Designing a nanobody against a barstar domain

How can one binder suit a surface that is at once greasy, acidic and basic? This site on a barstar (barnase inhibitor) domain-containing protein from Actinomycetes mixes leucines and a valine with glutamates along a helix, beside strands bearing arginines. All structures and binding outcomes here are computed, not measured.

Target sequence: MSGPRGRVEVVGEGDLLEAVEAADGGDVRVYSISTAGRSDRRGFFDAVRESLPLDPPLAGSRSWDALADSLWGGINSLGGPSVLIIWRGSAGFRELSPDEYGMACDVLNDVAESLGDPAATAGDPKNVTVFIVQD

Starting nanobody: QVQLQESGGGLEQPGGSLRLSCATSGVDGGFLPMGWYRQAPGKQRELVATFLDEPSQIYADFVEGRFTISRDNAKNTVYLQMNGLRPEDTAVYYCHAIRIDPETGLLTSYWGQGTQVTVSS

Predicted structure:
């Protein structure tokens, strides 16, 4: 069982405000997802489809590898050197589906680390950070 | 064209109350954060209160529980209820919002024109 680590961080509202203000006018793209009212894997996949860049589109909710590939492709296609993902409303998912929550955190971290690797990105890496907003 | 429109400023006595409103036009929401800054003569602009999400608000220490920020999600309007006003609250109050474009992830900062709050004995 794993949870937030590496490029996936739990933050409070003050740190979130500071990060958003610092990103304003800079080379940072910001995306926000919410799993409020959604407590399982399908809910997480739906949140990702609704709010994050995906390439190719993600049709199902059963394959974490498919989610990782689609998210990697979507973010890699963006311009600019930095991406911040803000994840709100995670407490229900964490409490009711802790194994799936752990897998979601692992996938997000693995995608973010891979996007930061010049070898994996043909010399065009991105600094990708995921903030889980503490409720 | 995105615009922030403040209203509700004015002249008040110490201990009095005012309610500021900030409404957006020209866009369908998507603001994070949205709130209030103030600037008194000769001082730097400073945060008063900001709304990041419905359960999440940030207040400056000098507010000391006297002001309450709230949002009407249907109207994309943020309010600042100001109670227990003091002469040191005299300032121009500015609405500020940062919009995140959901497709591109790009941020744009918006400021209102400001509304004067004056508290005199």

Numbering is sequential along each chain and follows no antibody scheme. Each trial makes substitutions in the incumbent, the best nanobody so far, whose binding loops are CDR1, CDR2 and CDR3.

1. Binder L52 rests against target E13 and L17, while T104 and G105 form backbone hydrogen bonds along target R29, V30 and Y31. Can you tell whether L52Y, T104A and G105L compromise binding? Yes, predicted binding is severely compromised. No reliable bound arrangement emerges, so contacts cannot identify the cause.

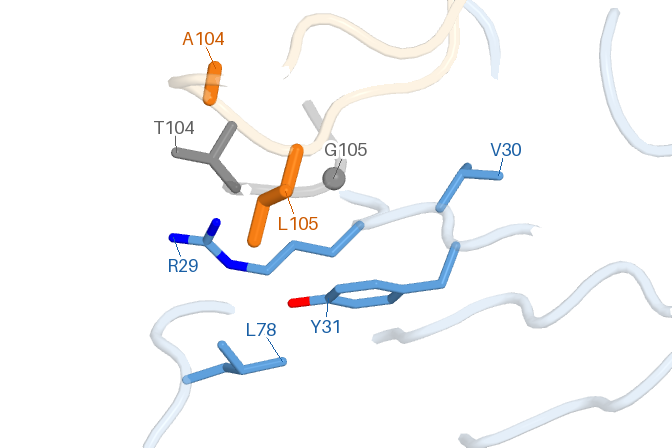
G105L and T104A near target R29, V30 and Y31, with old side chains gray, new ones orange and target residues blue. Here and below, any dashes link polar atoms that lie close in one sampled model; the text goes by what most predictions agree on, which may be fewer bonds.

2. Binder T50 touches target L17, I98 covers target V20, E21 and D24, and T108 grazes that aspartate. Would a T50V, I98M and T108I variant be preferred? No, the incumbent is predicted to bind far better. The variant cannot be placed with confidence, and no single substitution can be blamed.

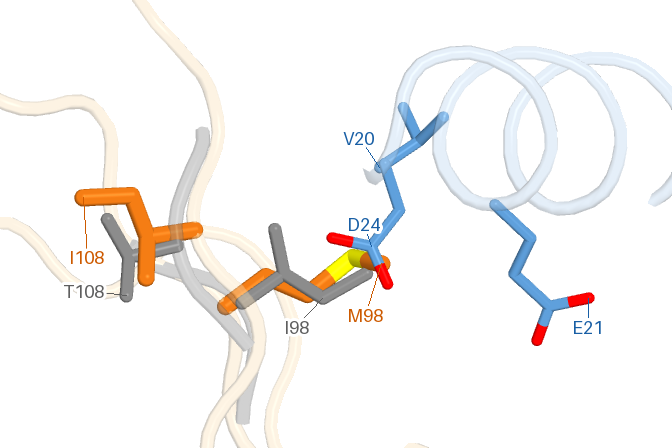
I98M and T108I near target V20, E21 and D24.

3. Binder G105 pairs backbones with target V30, while binder L32 and S109 only skim the surface. Do L32S, G105S and S109T strengthen binding? No, predicted binding weakens. S105 keeps the pairing and meets target Y31, and T109 leans on target D24. However, S32 has no lasting contact, and binder E103 and T104 lose their hydrogen bonds to Y31, which may outweigh the gains.

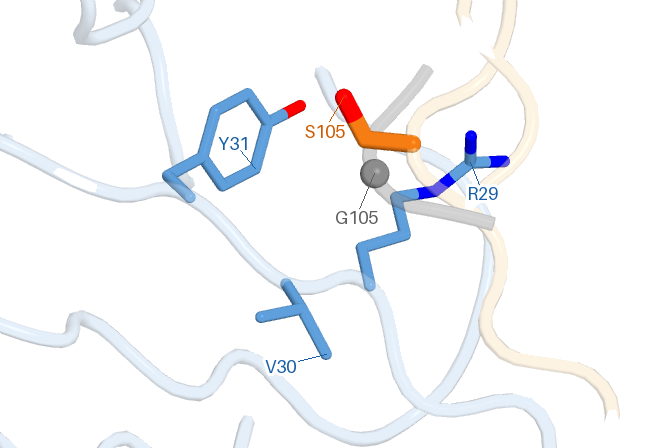
G105S beside target R29, V30 and Y31.

4. In CDR2, L52 and I58 both lie against target E13 and L17, while CDR3's T108 brushes target D24. Do L52T, I58E and T108I compromise binding? Yes, badly, according to the prediction. No dependable complex results. Stripping hydrophobic cover from L17 and bringing an acid near E13 are plausible causes.

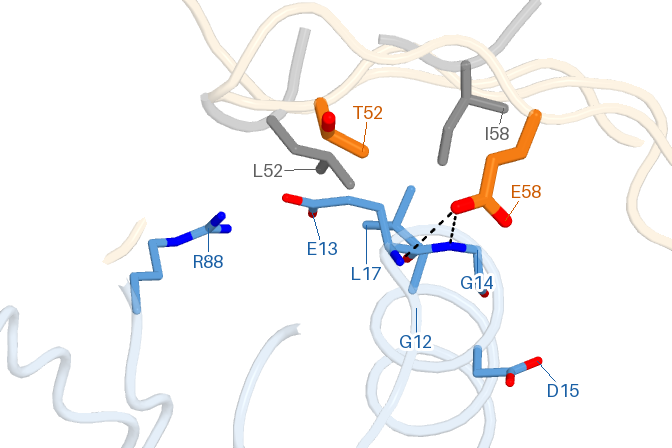
I58E and L52T near target E13 and L17.

5. Binder T50 and L52 touch target L17, and D53 forms a salt bridge with target R88. Would T50P, L52R and D53E engage the target better? No, the incumbent has much better modelled binding. The nanobody shifts: R52 still reaches L17, but P50 does not, the salt bridge disappears, and binder Y37 and I58 lose their helix contacts. Together the substitutions probably unseat CDR2.

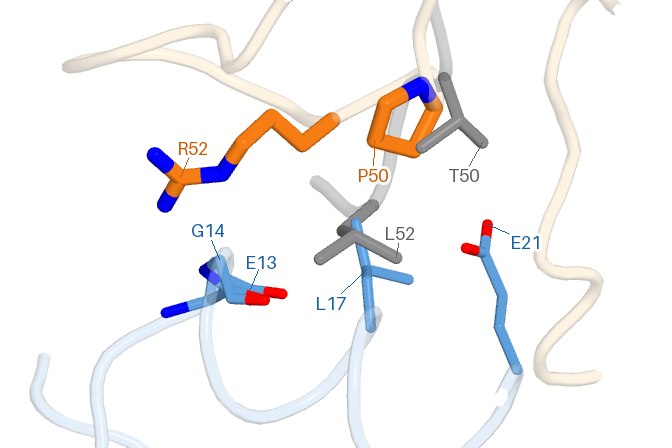
L52R and T50P near target E13, L17 and E21, with the old binder laid onto the new pose.

6. In CDR3, S109 scarcely reaches target D24. Does S109N strengthen binding? No, computed binding gets weaker. N109 both presses against D24 and hydrogen-bonds to it, so the contacts do not explain the loss. An added bond need not be a net gain.

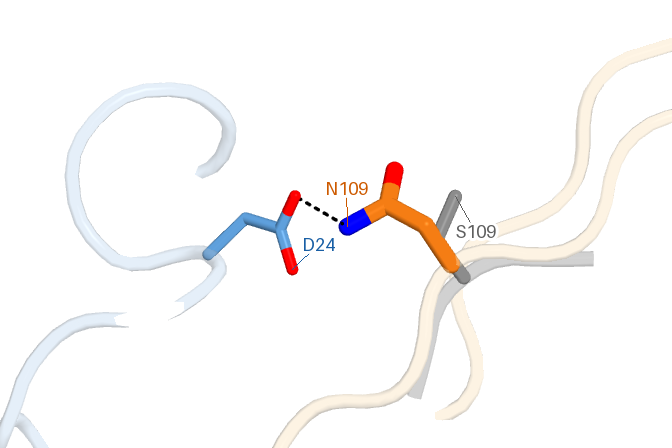
S109N beside target D24.

7. Binder I58 sits against target E13 and L17. Can you tell whether I58V compromises binding? Predicted binding is essentially intact, though the incumbent stays. V58 touches the same residues, suggesting that isoleucine's extra carbon is dispensable.

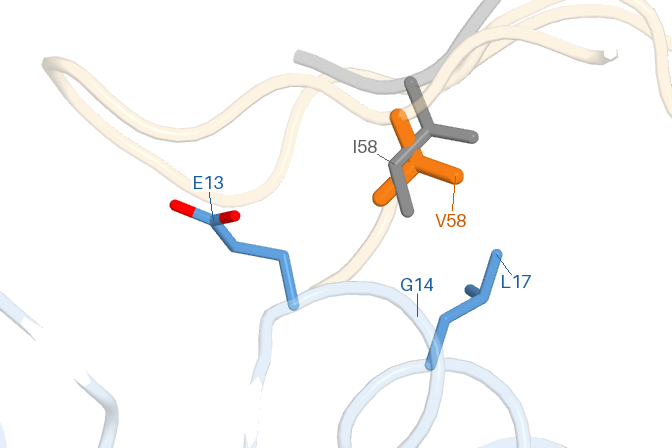
I58V near target E13, G14 and L17.

8. In CDR3, G105 bonds to the backbone of target V30 but offers no side chain. Would G105R be preferred over the incumbent? Yes, it is predicted to bind better and is carried forward. R105 keeps the backbone pairing, adds a hydrogen bond to V30's backbone and lies across target R29 and Y31. Binder L106 and L107 also gain contacts, although E103 and T104 lose their bonds to Y31. Arginine's long chain and hydrogen-bonding tip probably suit this strand.

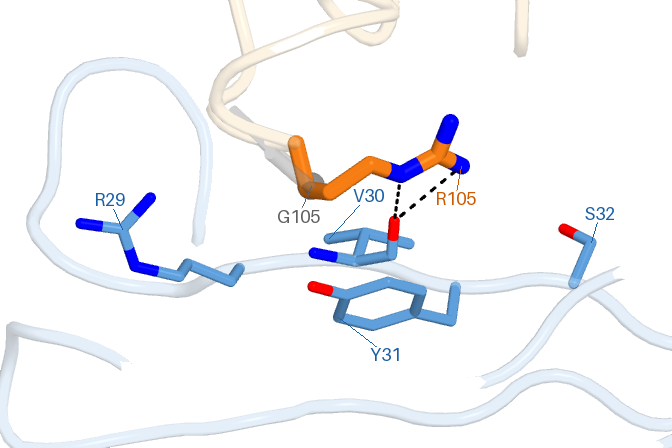
G105R beside target R29, V30, Y31 and S32.

9. Binder L52 now touches target E13, L16 and L17, D53 pairs with target R88, and I98 covers target V20, E21 and D24. Do L52I, D53E and I98K strengthen binding? No, predicted binding falls sharply. I52 loses L16, E53 keeps its salt bridge, and K98 adds one with D24. These modest changes leave the large drop unexplained.

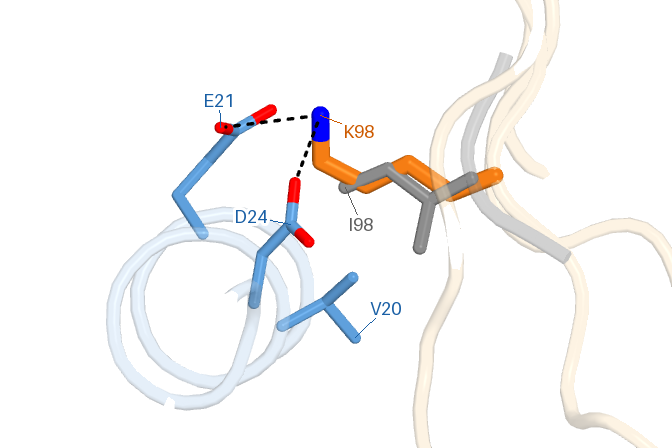
I98K near target V20, E21 and D24.

10. Binder D53 offers its negative charge to target R88. Does D53E alone compromise binding? No, modelled binding is about the same, and the incumbent remains. E53 preserves the salt bridge, so either length of acid seems to fit.

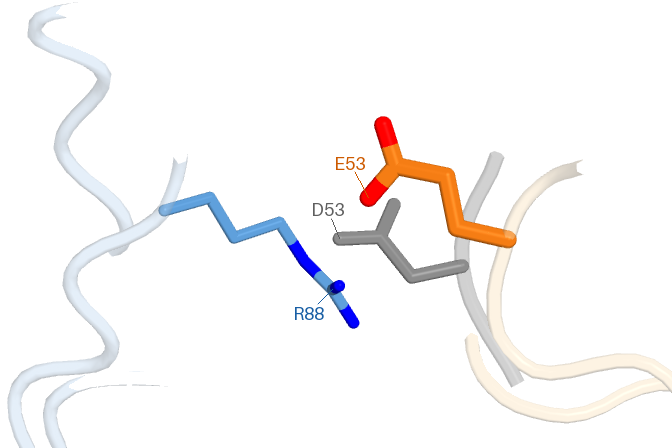
D53E beside target R88.

11. In CDR3, I100 rests on target V30. Would the I100H variant be preferred? No, the incumbent is expected to bind better. H100 still touches V30, and binder L107 gains a backbone bond with target G25. The more polar ring may simply be a poorer partner for valine.

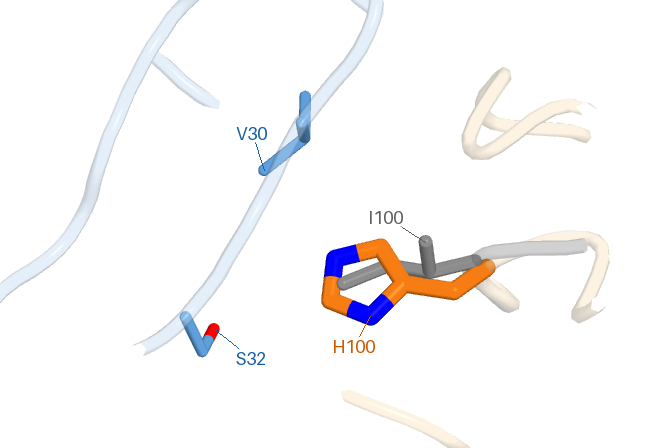
I100H near target V30 and S32.

12. Binder L52 lies on the target helix, Q57 has no persistent contact, and T108 grazes target D24. Do L52I, Q57I and T108S strengthen binding? No, predicted binding stays about level, and none is kept. I52 loses target L16 but holds E13 and L17, while I57 and S108 remain peripheral. The L16 contact therefore looks optional.

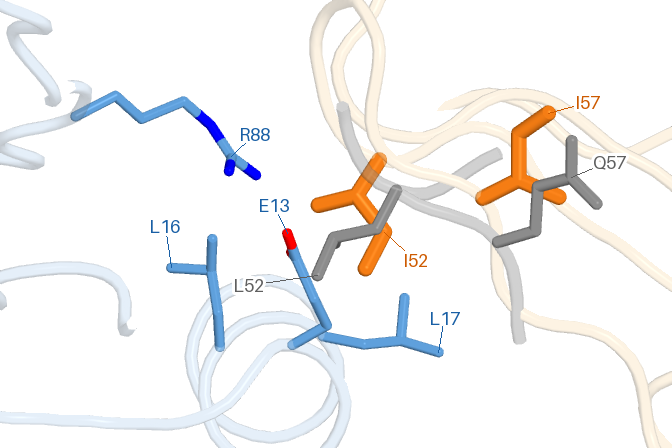
L52I and Q57I with target E13, L16 and L17.

13. Binder S56 hydrogen-bonds to target E13, R105 spans target R29 to Y31, and L106 touches target D27 and R29. Can you tell whether S56Y, R105E and L106V compromise binding? Yes, computed binding suffers greatly. E105 gains a salt bridge with R29, but Y56 trades its E13 bond for one to target Q134's backbone, and V106 only brushes target V28. Charge pairing apparently cannot offset the losses.

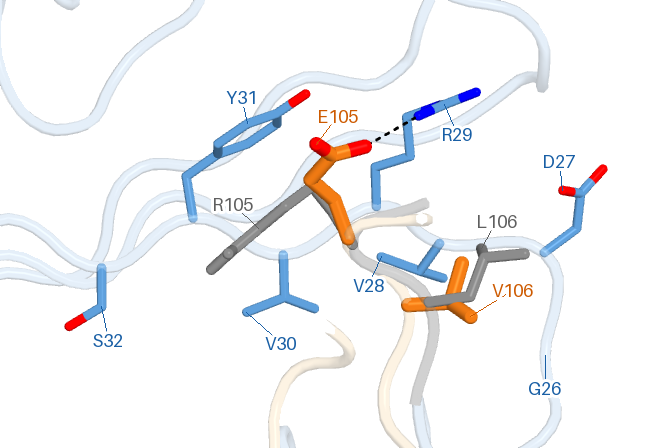
R105E and L106V along target D27 to Y31.

14. Binder L52 and I98 contact the target helix, and R105 grips the neighbouring strand. Would a variant with L52I, I98K and R105G be preferred? No, the incumbent's predicted binding is far better. The variant finds no trustworthy placement. Undoing the arginine probably contributes, but its share is not isolated.

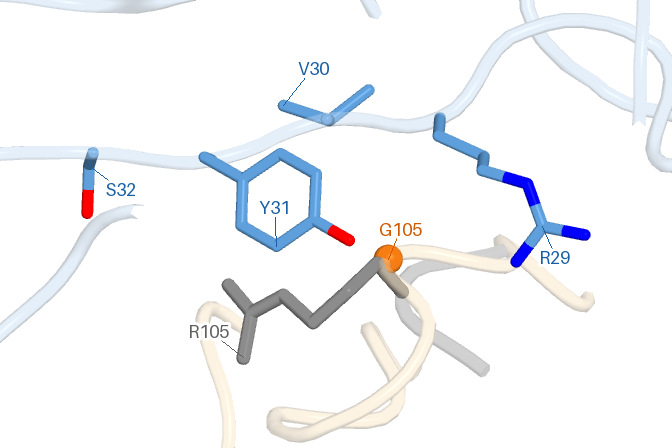
R105G beside target R29, V30 and Y31.

15. Binder I98 lies over target V20 and the acidic E21 and D24. Does I98K alone strengthen binding? No, modelled binding is much weaker. K98 retains those contacts and forms a salt bridge with D24, while binder S109 loses a backbone hydrogen bond to that residue. In this setting, shielding lysine's charge from water may cost more than the bridge repays.

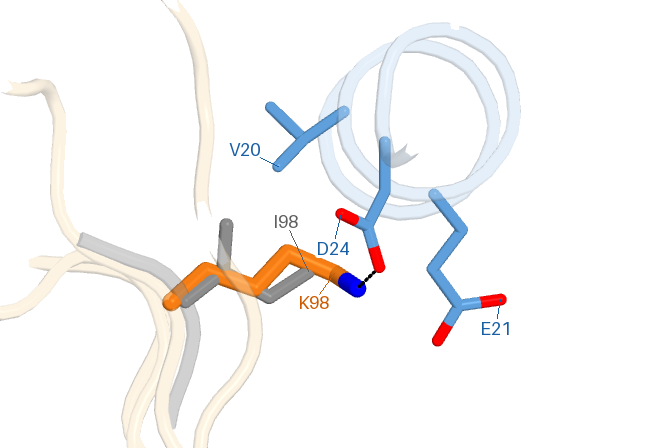
I98K beside target V20, E21 and D24.

16. Binder L32 touches target V20, L52 meets target E13, L16 and L17, and R105 covers target R29 and Y31. Do L32F, L52I and R105D compromise binding? Yes, the predicted loss is large, with no convincing complex. Since L52I is tolerated in trial 12, suspicion falls on the bulky phenylalanine or the short acid.

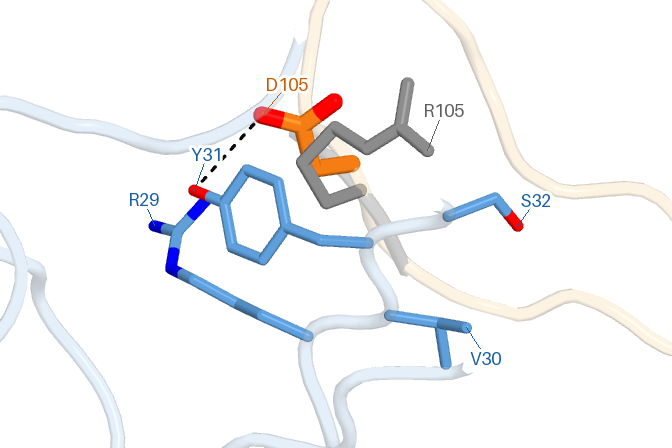
R105D near target R29, V30 and Y31.

17. In CDR3, L106 leans on target D27 and R29. Would L106Q be preferred? No, the incumbent is expected to bind far better. This substitution alone leaves the nanobody's placement uncertain. Although its neighbours are charged, leucine probably packs against their carbon portions, a job that suits glutamine less well.

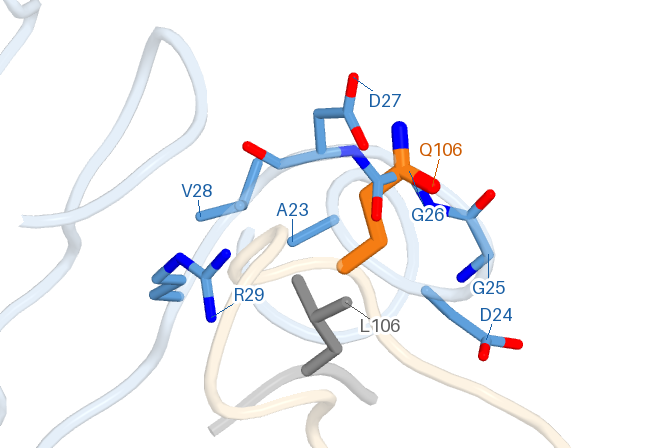
L106Q near target D27, V28 and R29, with the variant laid onto the earlier design's pose.

18. In CDR1, P33 touches target L17, while binder D53 pairs with target R88 and I98 covers target V20, E21 and D24. Do P33V, D53E and I98K strengthen binding? Yes, predicted binding improves, and all three are kept. V33 holds L17, now joined by binder L47, and E53 adds a hydrogen bond to target S32. K98 bonds to V20's backbone instead of pairing with D24, while binder L107 leaves V20, A23 and D24. Because D53E alone is neutral and I98K alone harmful, valine may reseat the interface to accommodate lysine, but P33V is never tested alone.

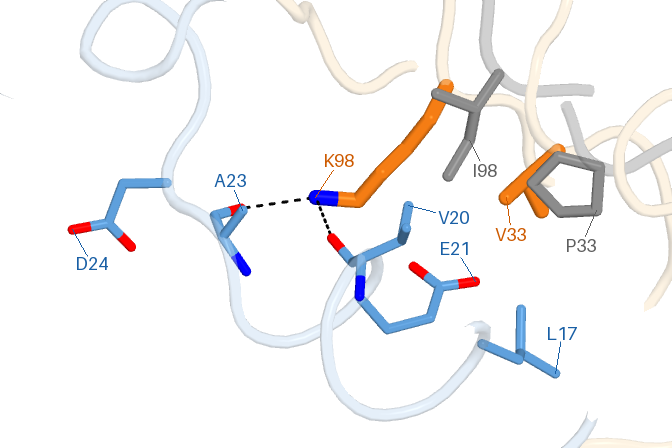
I98K and P33V near target L17, V20, E21 and D24.

The best design carries P33V, D53E, I98K and G105R. Its interface is confidently modelled, and it is predicted to bind far better than the starting nanobody.

Final sequence: QVQLQESGGGLEQPGGSLRLSCATSGVDGGFLVMGWYRQAPGKQRELVATFLEEPSQIYADFVEGRFTISRDNAKNTVYLQMNGLRPEDTAVYYCHAKRIDPETRLLTSYWGQGTQVTVSS

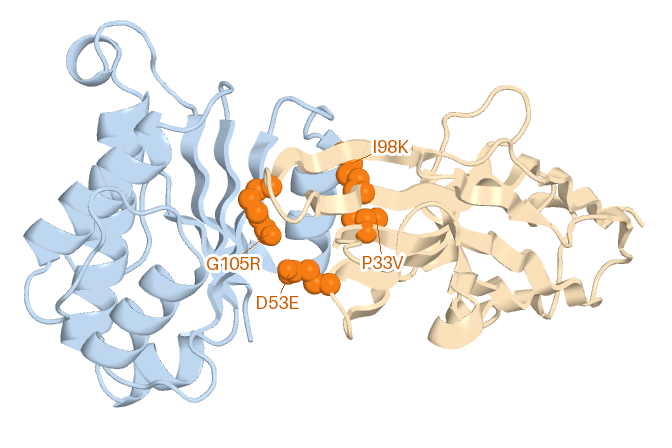
The final complex, with the target pale blue, the binder pale orange and side chains that differ from the start as orange spheres.

What does this target want? On its helix, the predictions favor aliphatic side chains at binder positions 32, 33, 52 and 58 over target L17 and V20. Polar partners flank them: binder S56 for target E13, and binder Y37 and H96 for target E21. Either acid at binder position 53 pairs with target R88.

Along the target strand from V28 to Y31, they favor backbone pairing with CDR3, arginine at 105, and hydrophobic residues at 100 and 106. They disfavor the polar replacements tried at those last two positions, as well as asparagine at 109. Lysine at 98 is favored only alongside V33 and E53, so avoid adding a charge merely because an opposite one lies nearby.